Mutating a minibinder against methylated-DNA--protein-cysteine methyltransferase

The target is the DNA repair protein methylated-DNA--protein-cysteine methyltransferase: MFAEMNSPIGKIRIYACDKGIIRICIGQTPPLKISYAPSSSRAKTLLEGALKELSEYFAGERCEFTVPVNPQGTDFELKVWNAVKRIPYGETRTYKDIAAEIGSPRAFRAVGNALSRNPVPILIPCHRVVRSNGKLGGYTAGIKVKKYLLELEEKYKEKCKKRGTR

The starting design is a 68-residue minibinder: SEWERLRRRLEELERRHPDQMTVRFEPVRWGGGRRAMVVPIIYFEPEDSVRAAASELADRVVAAYAAQ

Predicted structure:
């Protein structure tokens, strides 16, 4: 099952199964063939939680997501996405930082490919990964969206430090 | 008002397709909390027949609300 909502970054479409959020599509992201689990009260509850947390995030009221994600990918992709999930709100890392963290320090091009395949953007915060020269790099939903998310987080990062980790 | 008229059209679409979609209207804040909005949140079954119409009405509700 999936849900749609409008947001400051465009239309967001969110897919869930009983184990967590499996995909988020932002704006004019090309249609993907998505295999769904059957609808369930568990999947609906997870969607409701994700939509609430995203609404709070866009309001600058939420710094960390608690809703579970259940992305599918290769072992390498899962390592990359897990490392990206550990980047704190309002901080950035480089592609090389991620490659080093996952034990493959020369694999920064492969890290970039894994990030372009991130099925659950925002909840897996690939927008926080930038190039070592300070430039943003690419983003599947477009550079304007990436810039918006980074600017939102920069505006509220001091509020997050005062409250501790949420 | 125009957003209320569009809201009712979206609710009518829900009534016609109770097995395909459910809609809620959620008060939210955008622009880092400075901008109050009312946003349709639409839950879909895996049937795609109503999605395009519901999604377009939701865009129009948000646009009309923002313009008031």
């Amino acid at each position: 099952m999936f849900a749609e909502m409008n947001s400051p970054i465009g239309k967001i479409r969110i897919y869930a199964c009983d184990k967590g959020i499996i995909r988020i599509c932002i704006g004019q992201t090309p249609p993907l063939k998505i295999s769904y689990a059957p609808s369930s009260s568990r999947a609906k509850t997870l969607l409701e939680g994700a939509l609430k947390e995203l609404s709070e995030y866009f309001a600058g009221e939420r710094c960390e997501f608690t809703v579970p994600v259940n992305p599918q990918g290769t072992d390498f992709e899962l390592k990359v996405w897990n490392a990206v999930k550990r980047i704190p709100y309002g901080e950035t890392r480089t592609y090389k930082d991620i490659a080093a963290e996952i034990g493959s320090p020369r694999a920064f091009r492969a890290v970039g490919n894994a990030l372009s395949r991130n099925p659950v953007p925002i909840l897996i915060p690939c927008h926080r990964v930038v190039r070592s020269n300070g430039k943003l790099g690419g983003y599947t939903a477009g550079i304007k969206v990436k810039k918006y998310l980074l600017e939102l987080e920069e505006k509220y990062k001091e509020k997050c430090k005062k409250r501790g980790t949420r | 008002s125009e957003w209320e008229r569009l809201r009712r059209r979206l609710e009518e679409l829900e009534r016609r397709h109770p097995d395909q979609m459910t809609v809620r209207f959620e008060p939210v804040r955008w622009g880092g909390g400075r901008r109050a909005m009312v946003v349709p949140i639409i839950y879909f079954e895996p049937e795609d027949s109503v999605r395009a119409a519901a999604s377009e009405l939701a865009d129009r509700v948000v646009a009309a609300y923002a313009a008031q």

The site spans the target's N-terminal strands, including F2, E4, N6 and K11, and helical surfaces bearing L47, L51, F58 and Y156. The binder's third strand pairs with the target's backbone, its second helix meets target E4 and K11, and its W30 rests on target N6, S7 and P8. All structures and binding outcomes here are computed, not measured.

Engineered into the starting design, E4->R + G31->A tightens predicted binding. Binder position 4, in the first helix, has no lasting target contact with either side chain. Loop residue G31 only grazes the target, whereas A31 makes a backbone hydrogen bond with target F58 and packs against target Y156. The alanine is the likelier contributor, though neither mutation is tested alone. Both are carried forward.

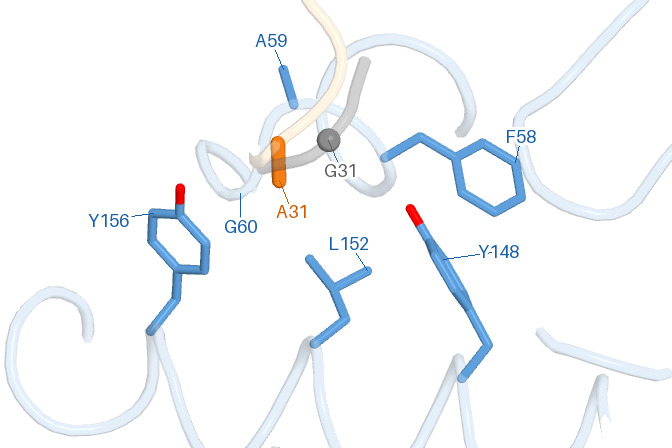
G31->A beside target F58 and Y156, with the old residue gray, the new one orange and target residues blue. Each close-up shows one of several predicted models, with close polar atoms joined by dashes; the discussion ignores those that don't recur across predictions.

A31->G + A52->R gives a much worse predicted binder than the best design so far. Glycine keeps the backbone bond to target F58 but loses the packing on target Y156, while binder position 52 stays clear of the target. The missing methyl group may matter, but a cost from the arginine cannot be excluded.

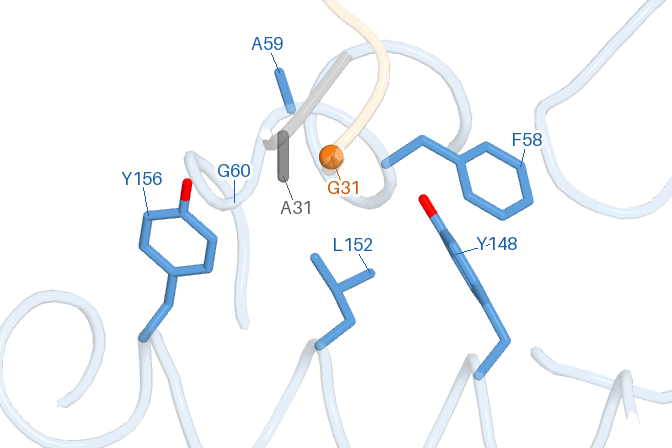
A31->G near target F58, A59 and Y156.

For W30->V, the computed verdict is a severely impaired binder. The tryptophan, on the binder's first strand, lies across target N6, S7, P8 and F58. With valine, the binder cannot be placed reliably, which suggests that a small branched side chain cannot replace the broad ring.

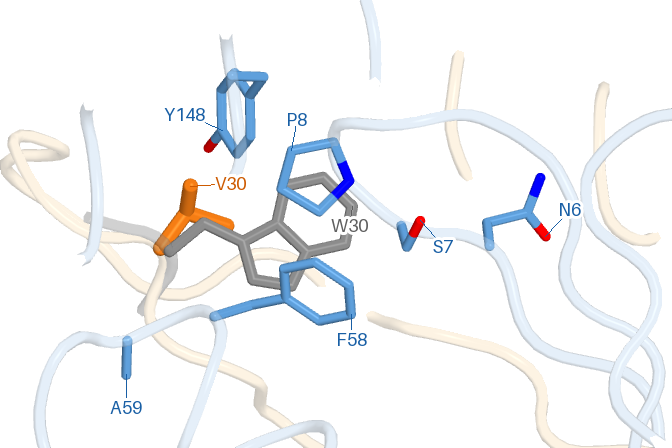
W30->V with target N6, S7, P8 and F58.

Taken alone, Y43->L is predicted to bind far more tightly than the best design so far. On the binder's third strand, tyrosine contacts target A3, L47, E48 and L51, whereas leucine contacts target M1, A3, K44 and E48. The smaller side chain may fit better between the target's strand and helix, even though binder W30 loses touch with target F58. L43 is kept.

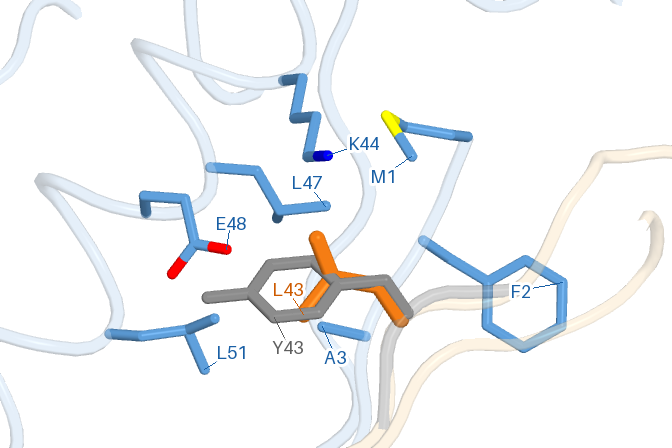
Y43->L among target M1, A3, K44, L47, E48 and L51.

In the presence of D59->E, modelled binding appears greatly diminished. Both acids form a salt bridge from the binder's second helix to target K11, but only aspartate also hydrogen-bonds to target N6. The extra methylene probably puts the carboxylate out of position to serve both partners.

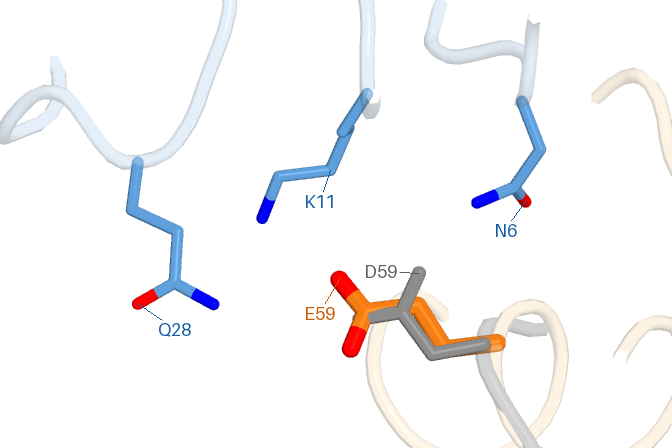
D59->E beside target N6 and K11.

Carrying D48->F + S55->P, the binder is expected to bind far less readily, and no dependable arrangement of the complex emerges. Binder D48 only brushes target F2, but binder S55 hydrogen-bonds to target E4 and K11. Proline removes the hydroxyl and tends to distort helices, a plausible cause that cannot be separated from the phenylalanine's effect.

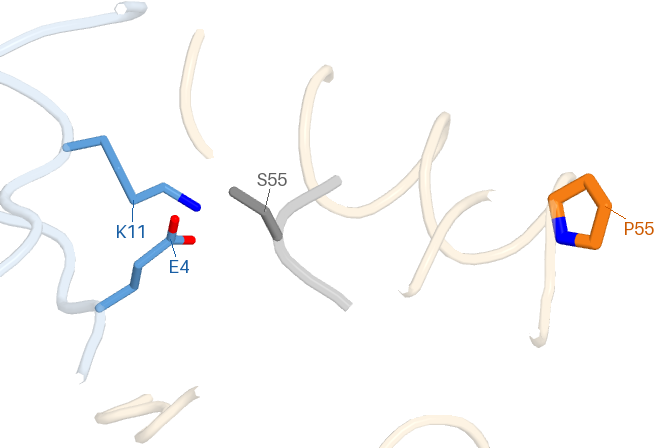
S55->P, laid onto the earlier design's pose, near target E4 and K11.

Introduced into the best design so far, R24->A sharply loosens predicted binding. The arginine, on the binder's first strand, forms a salt bridge with target E48, and alanine offers no steady contact in its place. The charge pair seems valuable in this pose.

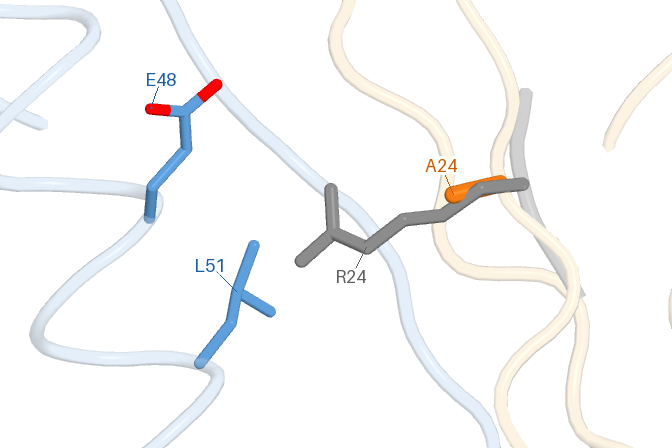
R24->A near target E48 and L51.

G32->W + L43->Y yields a far worse binder in the prediction. The new loop tryptophan lies against target Y148, E151, L152 and K155, a surface that glycine hardly reaches, and tyrosine resumes its former contacts. Binder W30 and A31 lose their packing on target N6 and A59, respectively. Undoing the favorable leucine probably explains some of the decline, leaving the tryptophan's own effect unknown.

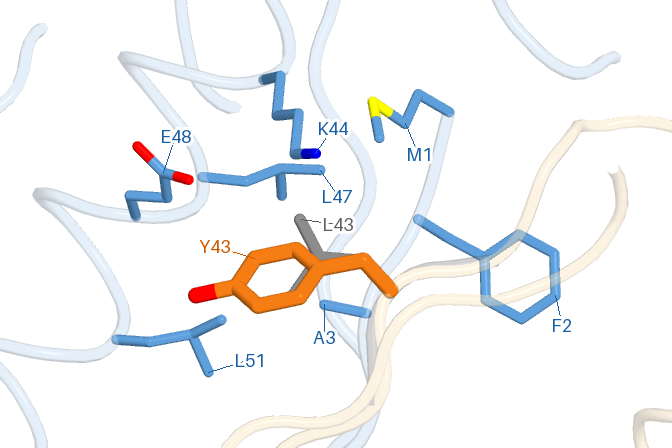
L43->Y among target A3, L47, E48 and L51.

The computed verdict on V28->R is a greatly improved binder. Valine, on the first strand, has no steady partner. Arginine reaches far enough to hydrogen-bond with target S55, lie along target A59 and form a salt bridge with target E61. The pose shifts: binder W30 trades target N6 for target S55 and F58, binder M37 gains a backbone hydrogen bond to target N6, and binder R24 gives up its salt bridge. The gain probably reflects both the new anchor and this rearrangement. R28 is carried forward.

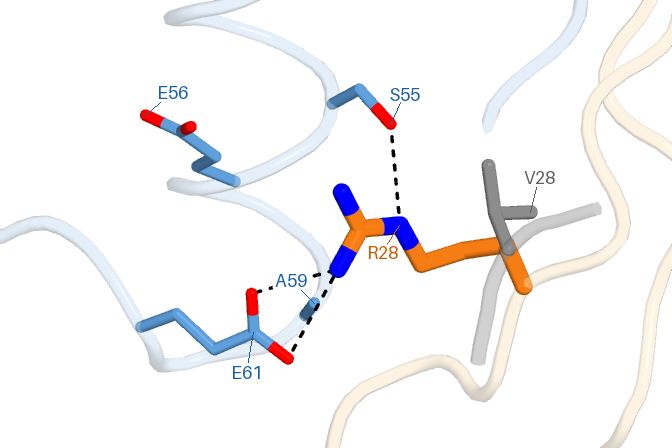
V28->R beside target S55, A59 and E61.

Taken as a pair, R34->N + I41->F is predicted to bind less tightly than the best design so far. Binder position 34 loses a glancing contact with target P8. Phenylalanine keeps the backbone pairing with target E4 and adds packing there, but binder S55 loses its hydrogen bond to that glutamate and its backbone bond to target K11. The ring may disturb this polar cluster, although either mutation could be responsible.

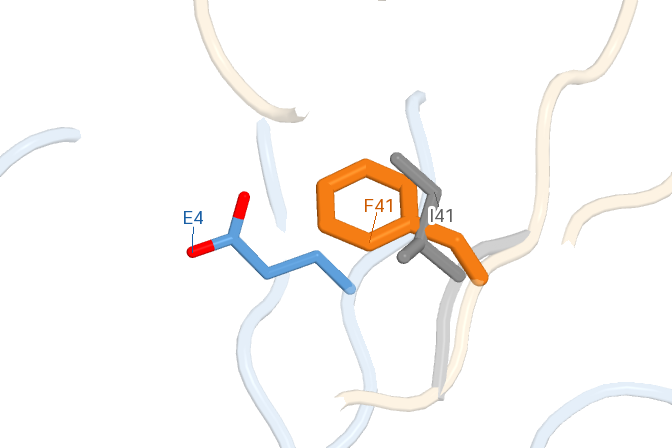
I41->F beside target E4.

With W30->M + I41->R present, computed binding appears much weaker. Methionine retains target P8 and F58 but misses target S7 and S55. Arginine forms a salt bridge with target E4, yet sits near the like charge of target K11, and binder S55 loses the same bonds as in the previous variant. Reduced packing and a disturbed polar cluster may both contribute.

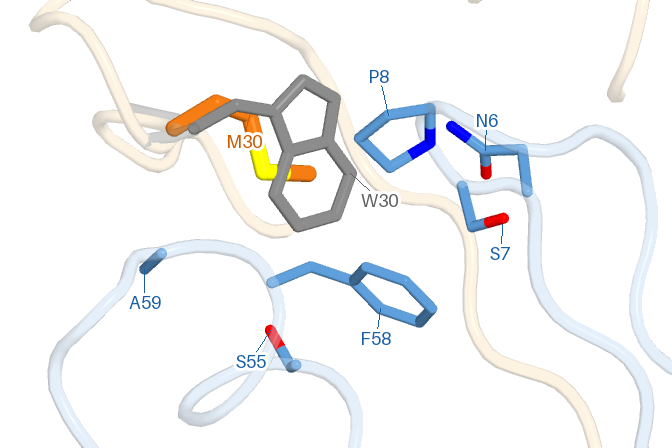
W30->M with target S7, P8, S55 and F58.

Bearing R29->M, the binder is expected to bind about as before. In the current pose, either side chain only skims target A59, so there seems little to gain or lose. R29 stays.

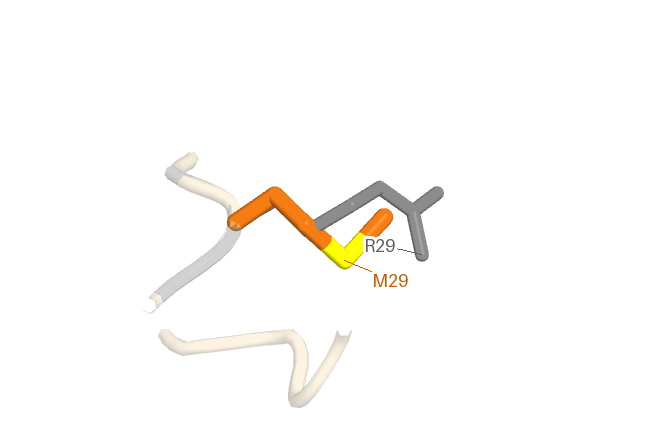
R29->M, with no target residue close enough to be drawn.

Engineered alone into the best design so far, R34->N greatly loosens predicted binding. The loss of a faint contact between the binder's second strand and target P8 hardly explains this. The pose also shifts, restoring binder R24's salt bridge but pulling binder R28 off target S55 and A59 and binder M37 off target N6. R34 may therefore support the pose indirectly. The milder decline when I41->F accompanies this mutation suggests that the phenylalanine partly offsets it.

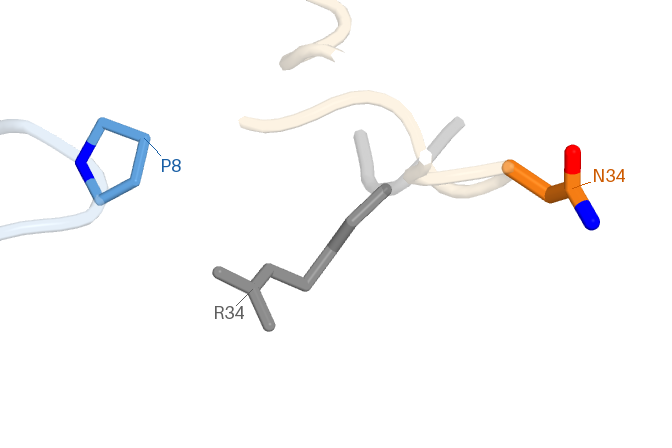
R34->N near target P8.

F44->T + S55->N brings essentially no change in predicted binding. In the binder loop, threonine keeps phenylalanine's contact with target M1 but not those with target S39 and K44. Asparagine hydrogen-bonds to target K11 but no longer to target E4. Binder T22 and I42 now engage target K44, which may compensate. Neither mutation is kept.

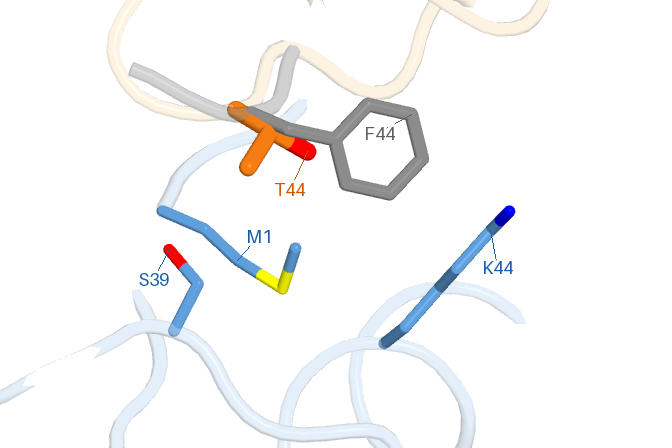
F44->T near target M1, S39 and K44.

For A31->F + L43->N, the modelled verdict is an impaired binder. Both positions keep their backbone bonds. Phenylalanine leaves target A59 and adds target Y148, L152 and K155, while its neighbor, binder W30, loses target S7 and S55. Asparagine gives up leucine's packing on target E4. Either crowding in the loop or a polar residue in place of leucine could account for the result.

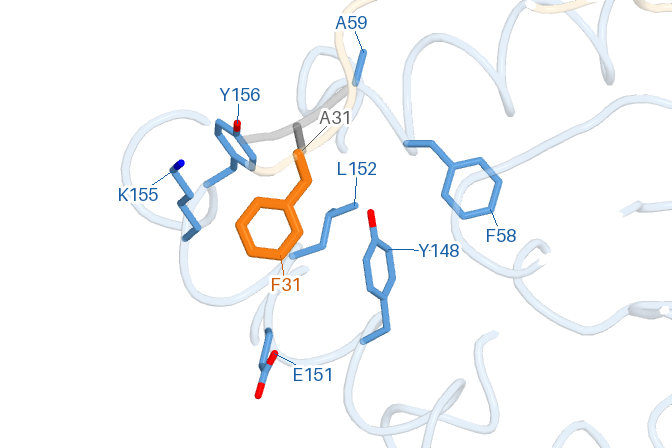
A31->F among target F58, Y148, L152, K155 and Y156.

On its own, E45->F may well bind as tightly as the best design so far, according to the prediction. The loop glutamate grazes target P38 and S39, and phenylalanine settles against target Y36 and S39. This added packing, apparently peripheral, brings no clear benefit and is not adopted.

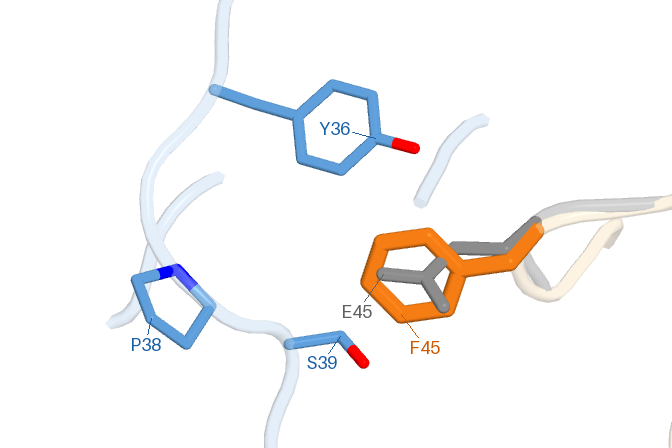
E45->F near target Y36, P38 and S39.

In the presence of V39->H, predicted binding appears strongly diminished. Binder V39, in the loop before the third strand, makes a backbone hydrogen bond to target N6. Histidine instead packs on target M5 and hydrogen-bonds to target S55, which is also a partner of binder R28. The new contacts seem a poor exchange for the backbone bond.

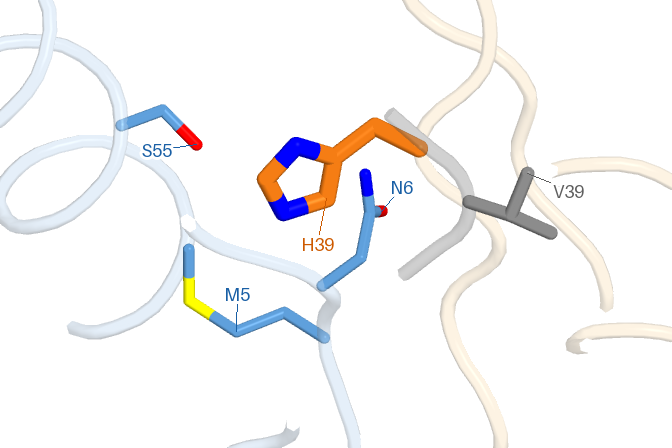
V39->H with target M5, N6 and S55.

The best design overall carries E4->R + V28->R + G31->A + Y43->L and is predicted to bind far better than the start, with a confidently modelled interface: SEWRRLRRRLEELERRHPDQMTVRFEPRRWAGGRRAMVVPIILFEPEDSVRAAASELADRVVAAYAAQ

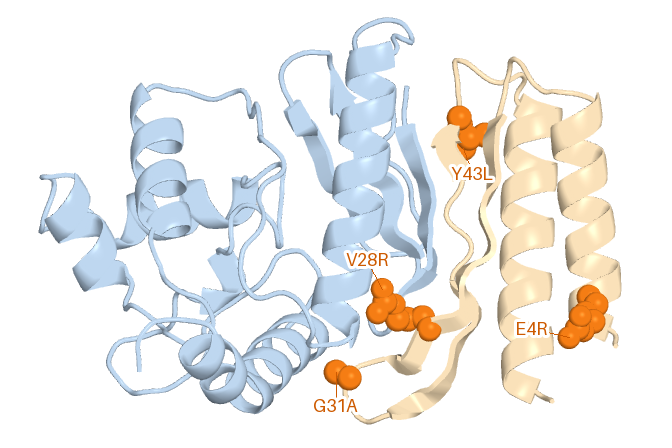
The final complex, with the target pale blue, the binder pale orange and side chains that differ from the start as orange spheres.

Against this target, the predictions favor a binder whose I41 and L43 pair backbones with target E4 and F2, with leucine preferred to tyrosine at 43. They also favor a long cationic side chain at binder position 28 for target E61, a broad aromatic ring at 30 over target P8 and F58, and probably alanine at 31 against target Y156. On the binder's second helix, a small polar residue at 55 and aspartate at 59 suit target K11. Binder R34 and V39 are best retained, while positions 29 and 45 tolerate the changes tried. The predictions discourage shrinking binder W30, lengthening D59, removing R24 in the earlier pose and, less certainly, placing proline in the second helix or adding bulk merely to gain contacts.